# Stepwise substitutions in a minibinder against a DUF721 protein

The target is a DUF721 domain-containing protein from Spirochaetota.

Target sequence: MKEKTTQELLDMLLSRLHIDDSNPLAVIYHEWMEIVGPDIAAHTKIFDVRGKVLVIEADHPTWASMVMMRKKQIIGRLKRQFPELEISQLQVRSHS

Starting minibinder: SPANMTPKGKQLYVFGQAEKIKKKLKQVKKDRREAGKDKKARRQVRRNDQKVRRMIRRNLRMLQ

Here is the predicted structure of the unmutated complex.
Amino acid sequence: MKEKTTQELLDMLLSRLHIDDSNPLAVIYHEWMEIVGPDIAAHTKIFDVRGKVLVIEADHPTWASMVMMRKKQIIGRLKRQFPELEISQLQVRSHS
Amino acid sequence: SPANMTPKGKQLYVFGQAEKIKKKLKQVKKDRREAGKDKKARRQVRRNDQKVRRMIRRNLRMLQ
Repeated sequence: MKEKTTQELLDMLLSRLHIDDSNPLAVIYHEWMEIVGPDIAAHTKIFDVRGKVLVIEADHPTWASMVMMRKKQIIGRLKRQFPELEISQLQVRSHS
Repeated sequence: SPANMTPKGKQLYVFGQAEKIKKKLKQVKKDRREAGKDKKARRQVRRNDQKVRRMIRRNLRMLQ
């Protein structure tokens, strides 16, 4: 059996995800740096969406604190840009 | 641990990994073109491609 190319493997992964570029979650992922700025984005990532709660993972407690200080601003932006997601809460976890 | 992720959380996590994988594969393809006949460069491209393939397979398993 012929081995699949790396591009074919990637295509399989994308197919299995069932998230296309128009999906609001995919848009949030792409917009994260715009929402929190480059410094916070370099040290954080979207970890999970649990109901109306967006879960963020930070690589250090300092960055987690910075996200939490901007919690209302982040939630407000998400409500304006992605009202269909109904995100109303933010949880931040960190490595350590 | 990954075991505590919801199915939607796993999808979002893998989506983020897929975005990283897309960028890495684009770089591998560029490096392959630029390697030309340089045997050391071609070997490094092959190693990097294998790393990308392993990333993909790990993420495929996560979505099972």

All structures are predicted, and each substitution's effect is inferred from a computed assessment of the interface rather than measured.

## Step 1: V14I

Val14, in the binder's first helix, rests against target Leu13 and Leu17. With isoleucine, predicted affinity is about the same, so the starting design remains the parent. Ile14 touches only target Leu17, suggesting that the extra carbon finds no useful space to fill.

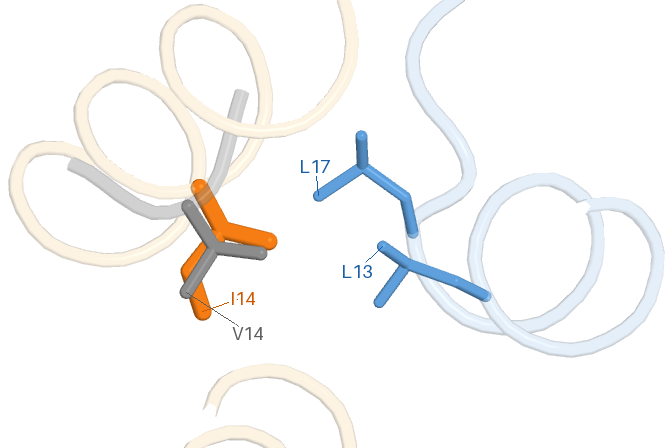
V14I beside target Leu13 and Leu17, with the old side chain gray, the new one orange and target residues blue. Only one of the repeated predictions is pictured each time, with dashes for its possible hydrogen bonds; the text counts only contacts that most of the models share.

## Step 2: T6S

Thr6, in the loop before the binder's first helix, hydrogen-bonds to target Asp48. The predicted effect of serine is neutral, and the substitution is not kept. Ser6 makes no consistent contact with the target, so this position appears to contribute little in the current parent.

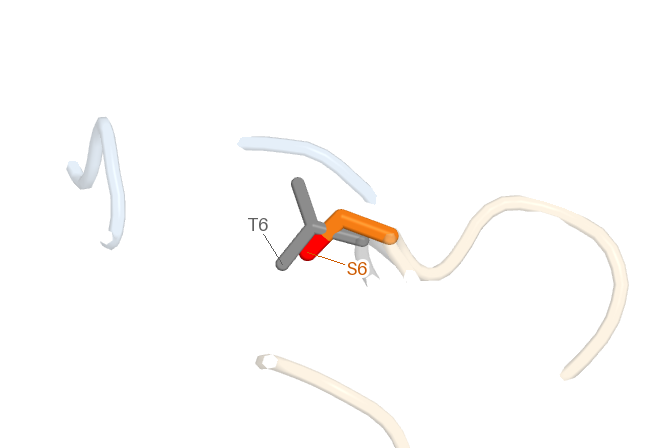
T6S, with the old binder overlaid on the new pose and no target residue near enough to draw.

## Step 3: I21V

Ile21, in the binder's first helix, contacts target Leu10. The valine variant comes out level in the prediction, leaving the parent unchanged. Val21 still reaches that leucine, so the smaller branched side chain is probably sufficient.

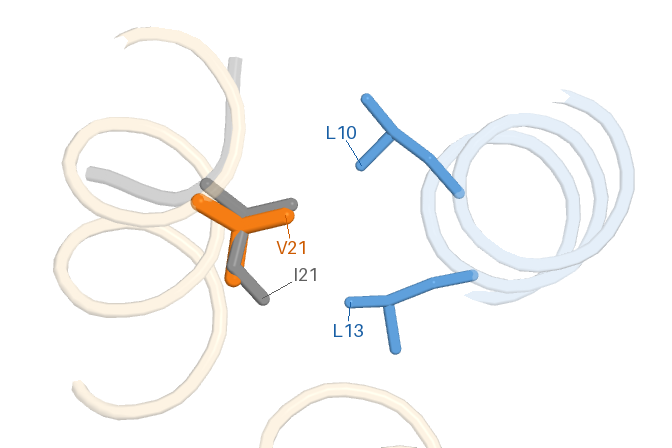
I21V with target Leu10 and Leu13.

## Step 4: L12W

Leu12, in the binder's first helix, lies against Ile46 on a target strand. Tryptophan is predicted to bind about equally well and is not carried forward. Trp12 spreads across target Leu25, Ile28, Ile46, Val49 and Leu85, while binder Phe15 trades target His30 for Leu25. This hydrophobic patch can hold a large ring, but the cost of fitting it may offset the added contact.

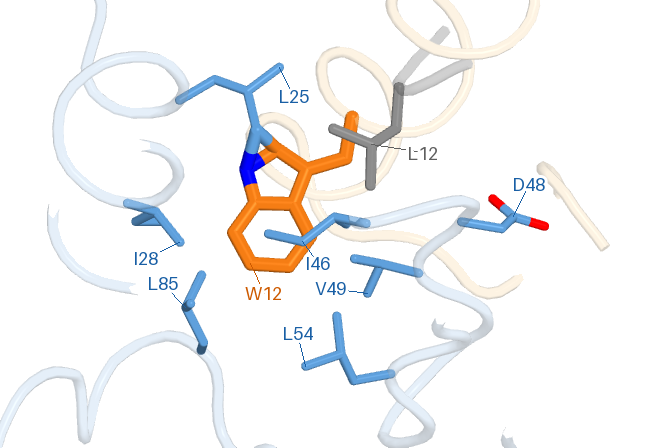
L12W among target residues including Leu25, Ile28, Ile46, Val49 and Leu85.

## Step 5: K29F

Lys29, further along the binder's first helix, hydrogen-bonds to target Gln7. Phenylalanine is comparable by the score, and the parent stays. The ring only grazes Gln7, which suggests that the lost hydrogen bond is worth little and that an aromatic group has little to rest on here.

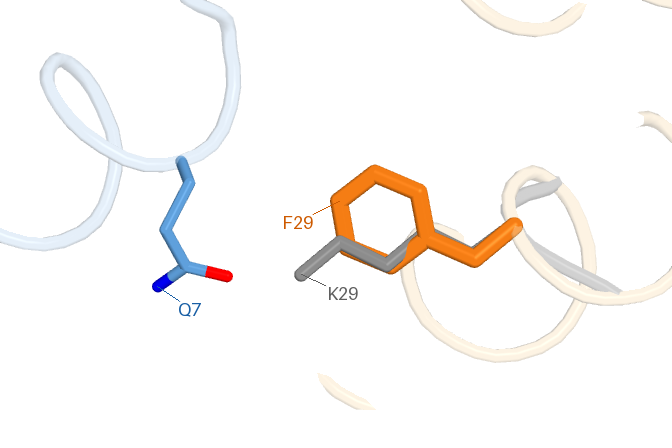
K29F near target Gln7, with the old binder superimposed on the new pose.

## Step 6: K22Q

Lys22, in the binder's first helix, leans on target Leu14. Predicted affinity increases with glutamine, and this variant becomes the parent.

Gln22 contacts target Leu10 instead. Elsewhere, binder Glu19 gains a hydrogen bond to target Tyr29, and binder Phe15 exchanges target His30 for Leu25. A neutral amide may suit the leucine-rich surface better than a charged amine, although the benefit could also come from the adjustments along the helix.

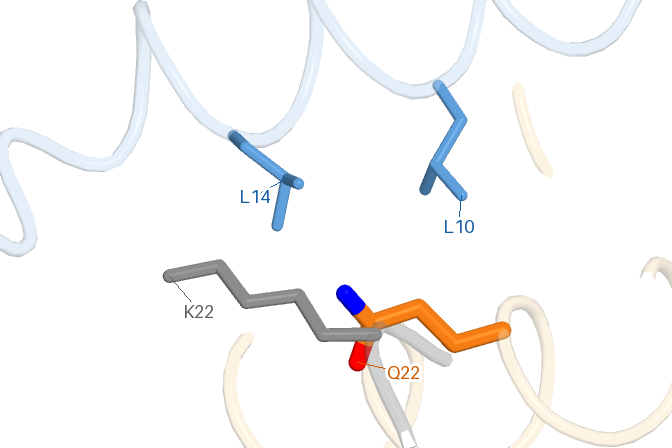
K22Q with target Leu10 and Leu14.

## Step 7: Q11L

In the new parent, Gln11 of the first helix hydrogen-bonds to Asn23 in a target loop. The leucine variant is predicted to bind worse and is dropped. Leu11 touches target Leu17, but its side chain cannot form a hydrogen bond. The bond between binder Glu19 and target Tyr29 also disappears, so the new hydrophobic contact probably fails to repay the polar losses.

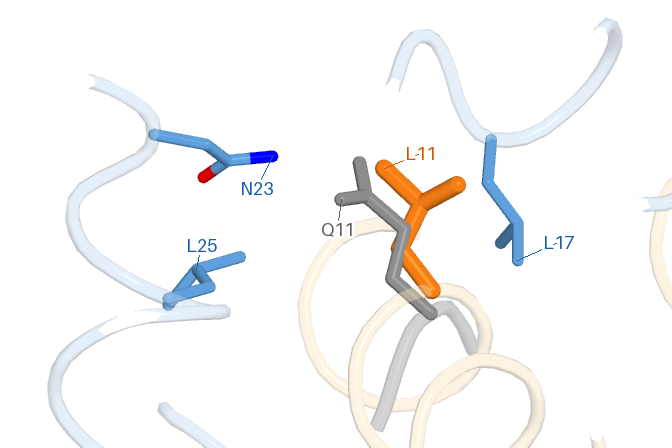
Q11L with target Leu17, Asn23 and Leu25.

## Step 8: T6S on the K22Q parent

The binder's loop residue Thr6 now hydrogen-bonds to target Asp48 through both backbone and side chain, bonds to the backbone of target Val49, and nestles against Asp48 and Arg50. Serine comes out behind in the prediction, so threonine stays.

Ser6 retains only the bond to Val49. Threonine's methyl group may help hold the loop against the target strand. The same substitution was neutral in step 2, plausibly because Thr6 was less engaged in that parent.

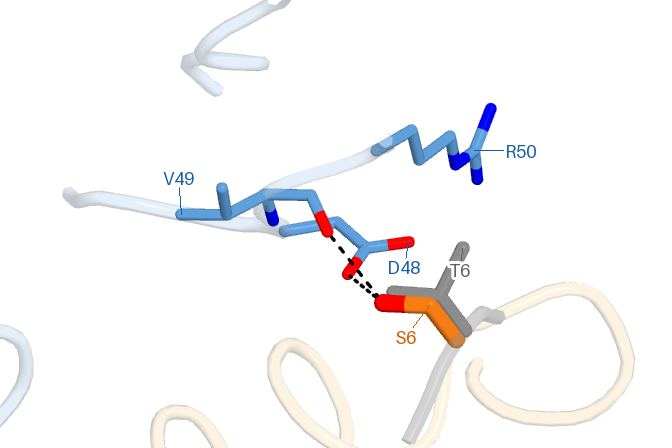
T6S beside target Asp48, Val49 and Arg50.

## Step 9: L12M

Binder Leu12 touches target Tyr29, Ile46 and Asp48 in this parent. Methionine is inferior by the score and is set aside. Met12 keeps target Tyr29 and Ile46, adds Leu25 and loses Asp48. That exchange does not clearly explain the result, though a more flexible side chain may cost more to fix in place.

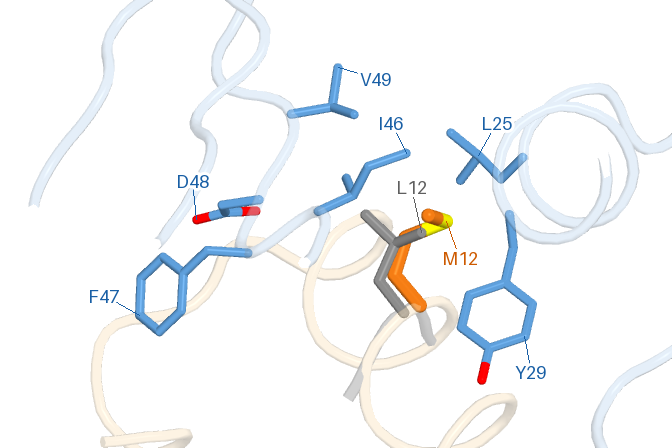
L12M with target residues including Leu25, Tyr29, Ile46 and Asp48.

## Step 10: F15W

Phe15, in the binder's first helix, sits among target Leu17, Ile19, Leu25, Ala26 and Tyr29. The predicted effect of tryptophan is negative, and phenylalanine is retained.

Trp15 reaches target His30 in place of Leu25. Target Tyr29 also loses its contact with binder Leu12 and its hydrogen bond with binder Glu19. The larger ring seems to unsettle its neighbours at a site that phenylalanine already fills well.

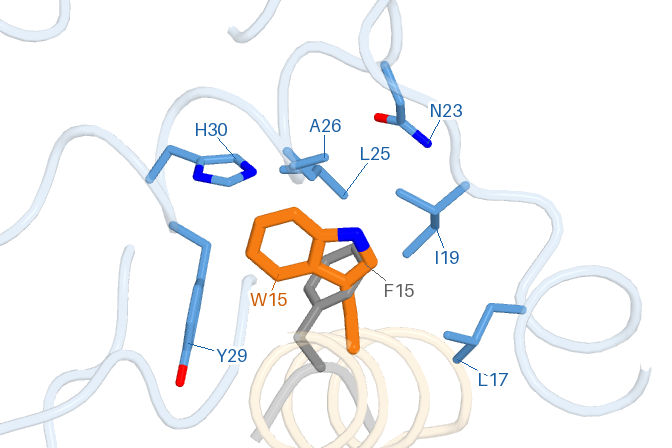
F15W amid target residues including Leu17, Ile19, Ala26, Tyr29 and His30.

## Step 11: L63V

Leu63, near the end of the binder's second helix, contacts target Arg16 and Leu17. The valine variant comes out ahead in the prediction and becomes the parent, carrying K22Q with it.

Val63 keeps both partners. Binder Leu60 gains contact with target Met12 and a backbone hydrogen bond to target Arg16, while binder Ile56 loses target Leu13. The shorter side chain may let this end of the helix settle more snugly.

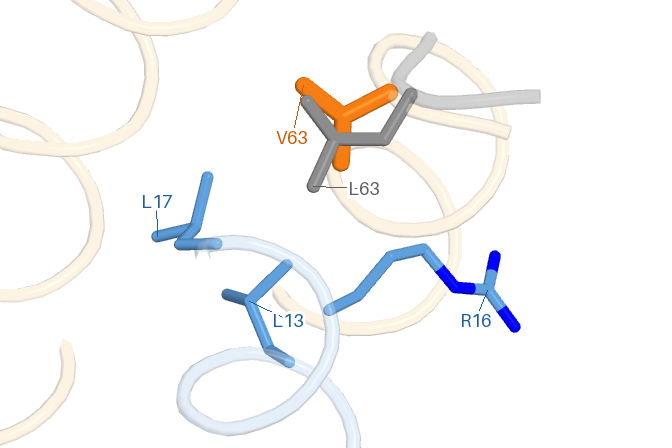
L63V with target Leu13, Arg16 and Leu17.

## Step 12: G9A

Gly9, early in the binder's first helix, makes a backbone hydrogen bond to target Asp48. With alanine, predicted affinity decreases sharply, and the parent is kept.

The binder shifts position, placing Ala9 against target Phe82, Glu84 and Leu85. Binder Thr6 leaves target Asp48 for Glu84, and binder Met5 leaves target Phe47 for Leu85. Alanine usually stabilizes a helix, but the close approach to the target strand probably leaves no room even for a methyl group.

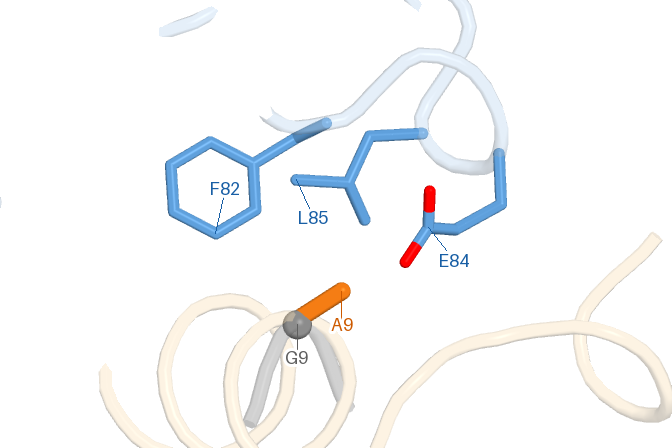
G9A near target Phe82, Glu84 and Leu85, with the old binder overlaid on the new pose.

## Step 13: T6S on the K22Q/L63V parent

Binder Thr6 still hydrogen-bonds to target Asp48 and Val49 and fits against Asp48 and Arg50. Here serine is predicted to bind far worse and is discarded.

Ser6 preserves the hydrogen bonds but loses the close packing, and binder Gln11 parts from target Asn23 and Leu25. Because serine differs only by a methyl group, the result suggests that this group matters once the loop is closely engaged with the strand.

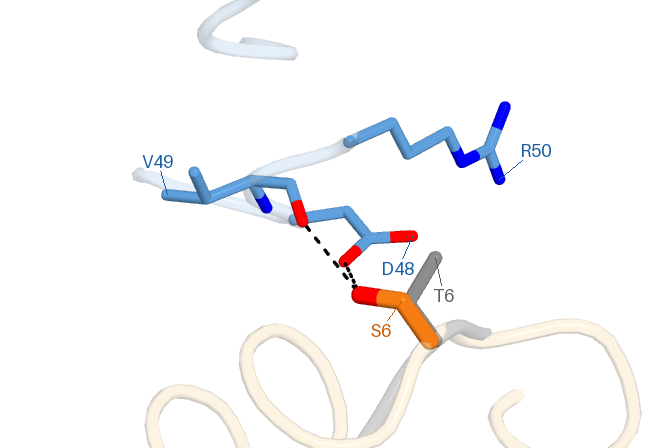
T6S with target Asp48, Val49 and Arg50.

## Step 14: T6N

Asparagine replaces the same binder Thr6, which lies along target Asp48, Val49 and Arg50. The predicted effect is strongly negative, so the parent is unchanged.

Asn6 finds no stable partner. Binder Met5 loses target Phe47, binder Gly9 loses its bond to target Asp48, and binder Lys8 moves to target Glu84 and Leu85. Polarity alone seems insufficient, since the amide lacks the compact, beta-branched shape that appears to seat the loop.

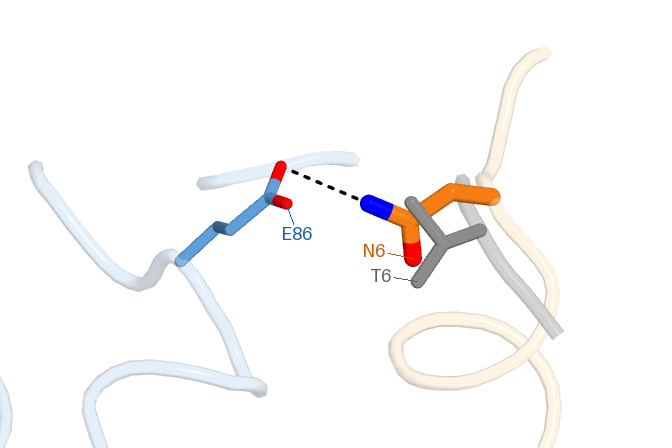
T6N near target Glu86, with the old binder superimposed on the new pose.

## Step 15: R53T

Arg53, in the binder's second helix, forms a salt bridge with target Glu3. It also hydrogen-bonds to the target's Lys4 backbone and Thr6, and touches target Thr6 and Leu9. Threonine leaves predicted affinity about where it was and is not adopted.

Thr53 keeps only the hydrogen bond to target Thr6. Arginine's polar links to the target's terminal loop may bring little net benefit, as water competes for such groups and ordering them has a cost.

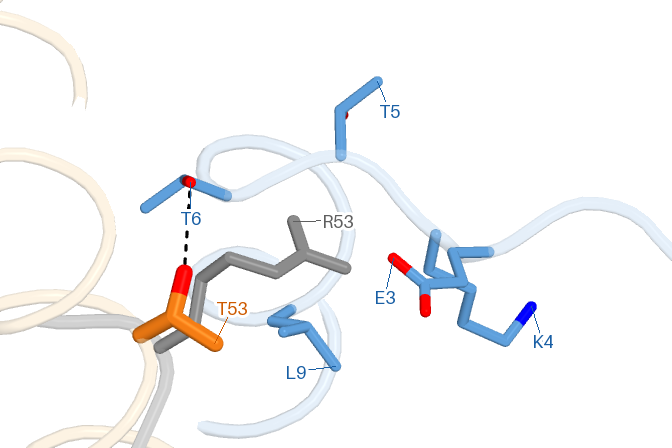
R53T with target Glu3, Lys4, Thr5, Thr6 and Leu9.

## Step 16: L12F

In the current parent, binder Leu12 contacts target Ile46 and Asp48. Phenylalanine is superior by the score and is carried forward.

Phe12 spans target Leu25, Ile28, Tyr29 and Ile46, bridging helix and strand. Its rigid ring may fill this patch better than leucine or flexible methionine, without tryptophan's bulk. The comparison is tentative because each replacement was made in a different parent.

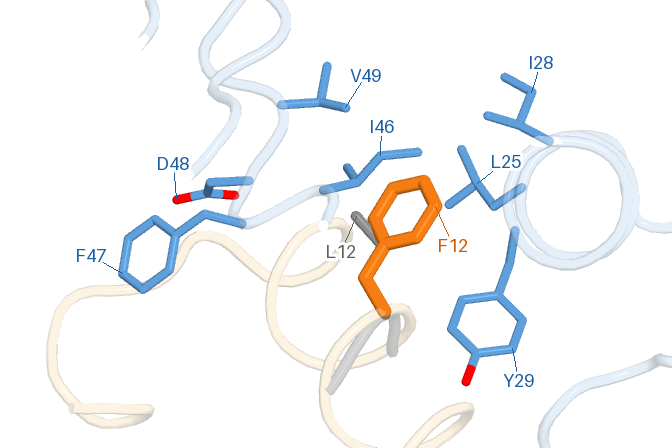
L12F among target residues including Leu25, Ile28, Tyr29 and Ile46.

## The resulting design

The best design combines K22Q, L63V and L12F. It is predicted to bind far better than the start, and its interface is modelled with confidence.

Final sequence: SPANMTPKGKQFYVFGQAEKIQKKLKQVKKDRREAGKDKKARRQVRRNDQKVRRMIRRNLRMVQ

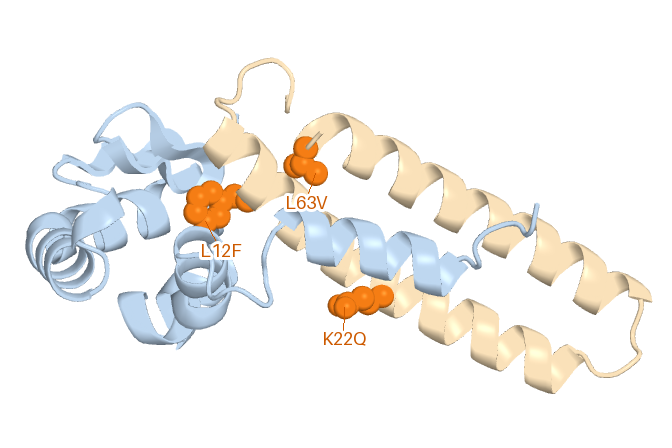
The final complex, with the target pale blue, the binder pale orange and side chains that differ from the start as orange spheres.

## What this target wants from a binder

The predictions favor a close fit to the target strand from Phe47 to Arg50. Binder Thr6 supplies both hydrogen bonds and packing there, and Gly9 appears to permit the tight approach. The largest predicted losses come from alanine at position 9 and, in the later parent, serine or asparagine at position 6.

Along the binder's first helix, the predictions favor phenylalanine at positions 12 and 15, covering the hydrophobic surface around target Leu25 and Tyr29. Tryptophan adds nothing at 12 and is unfavorable at 15, and methionine is unfavorable at 12. Glutamine is preferred to leucine at 11, where it bonds to target Asn23, and to lysine at 22, beside target Leu10.

On the second helix, binder Ile56, Leu60 and Val63 line the target helix from Leu9 to Leu17. Of these, only position 63 was varied, and the smaller valine is preferred. Binder positions 14, 21, 29 and 53 each tolerate the one substitution tried. Overall, the predictions favor an undisturbed strand contact and hydrophobic side chains sized to their sites, while extra contacts alone bring no reliable gain.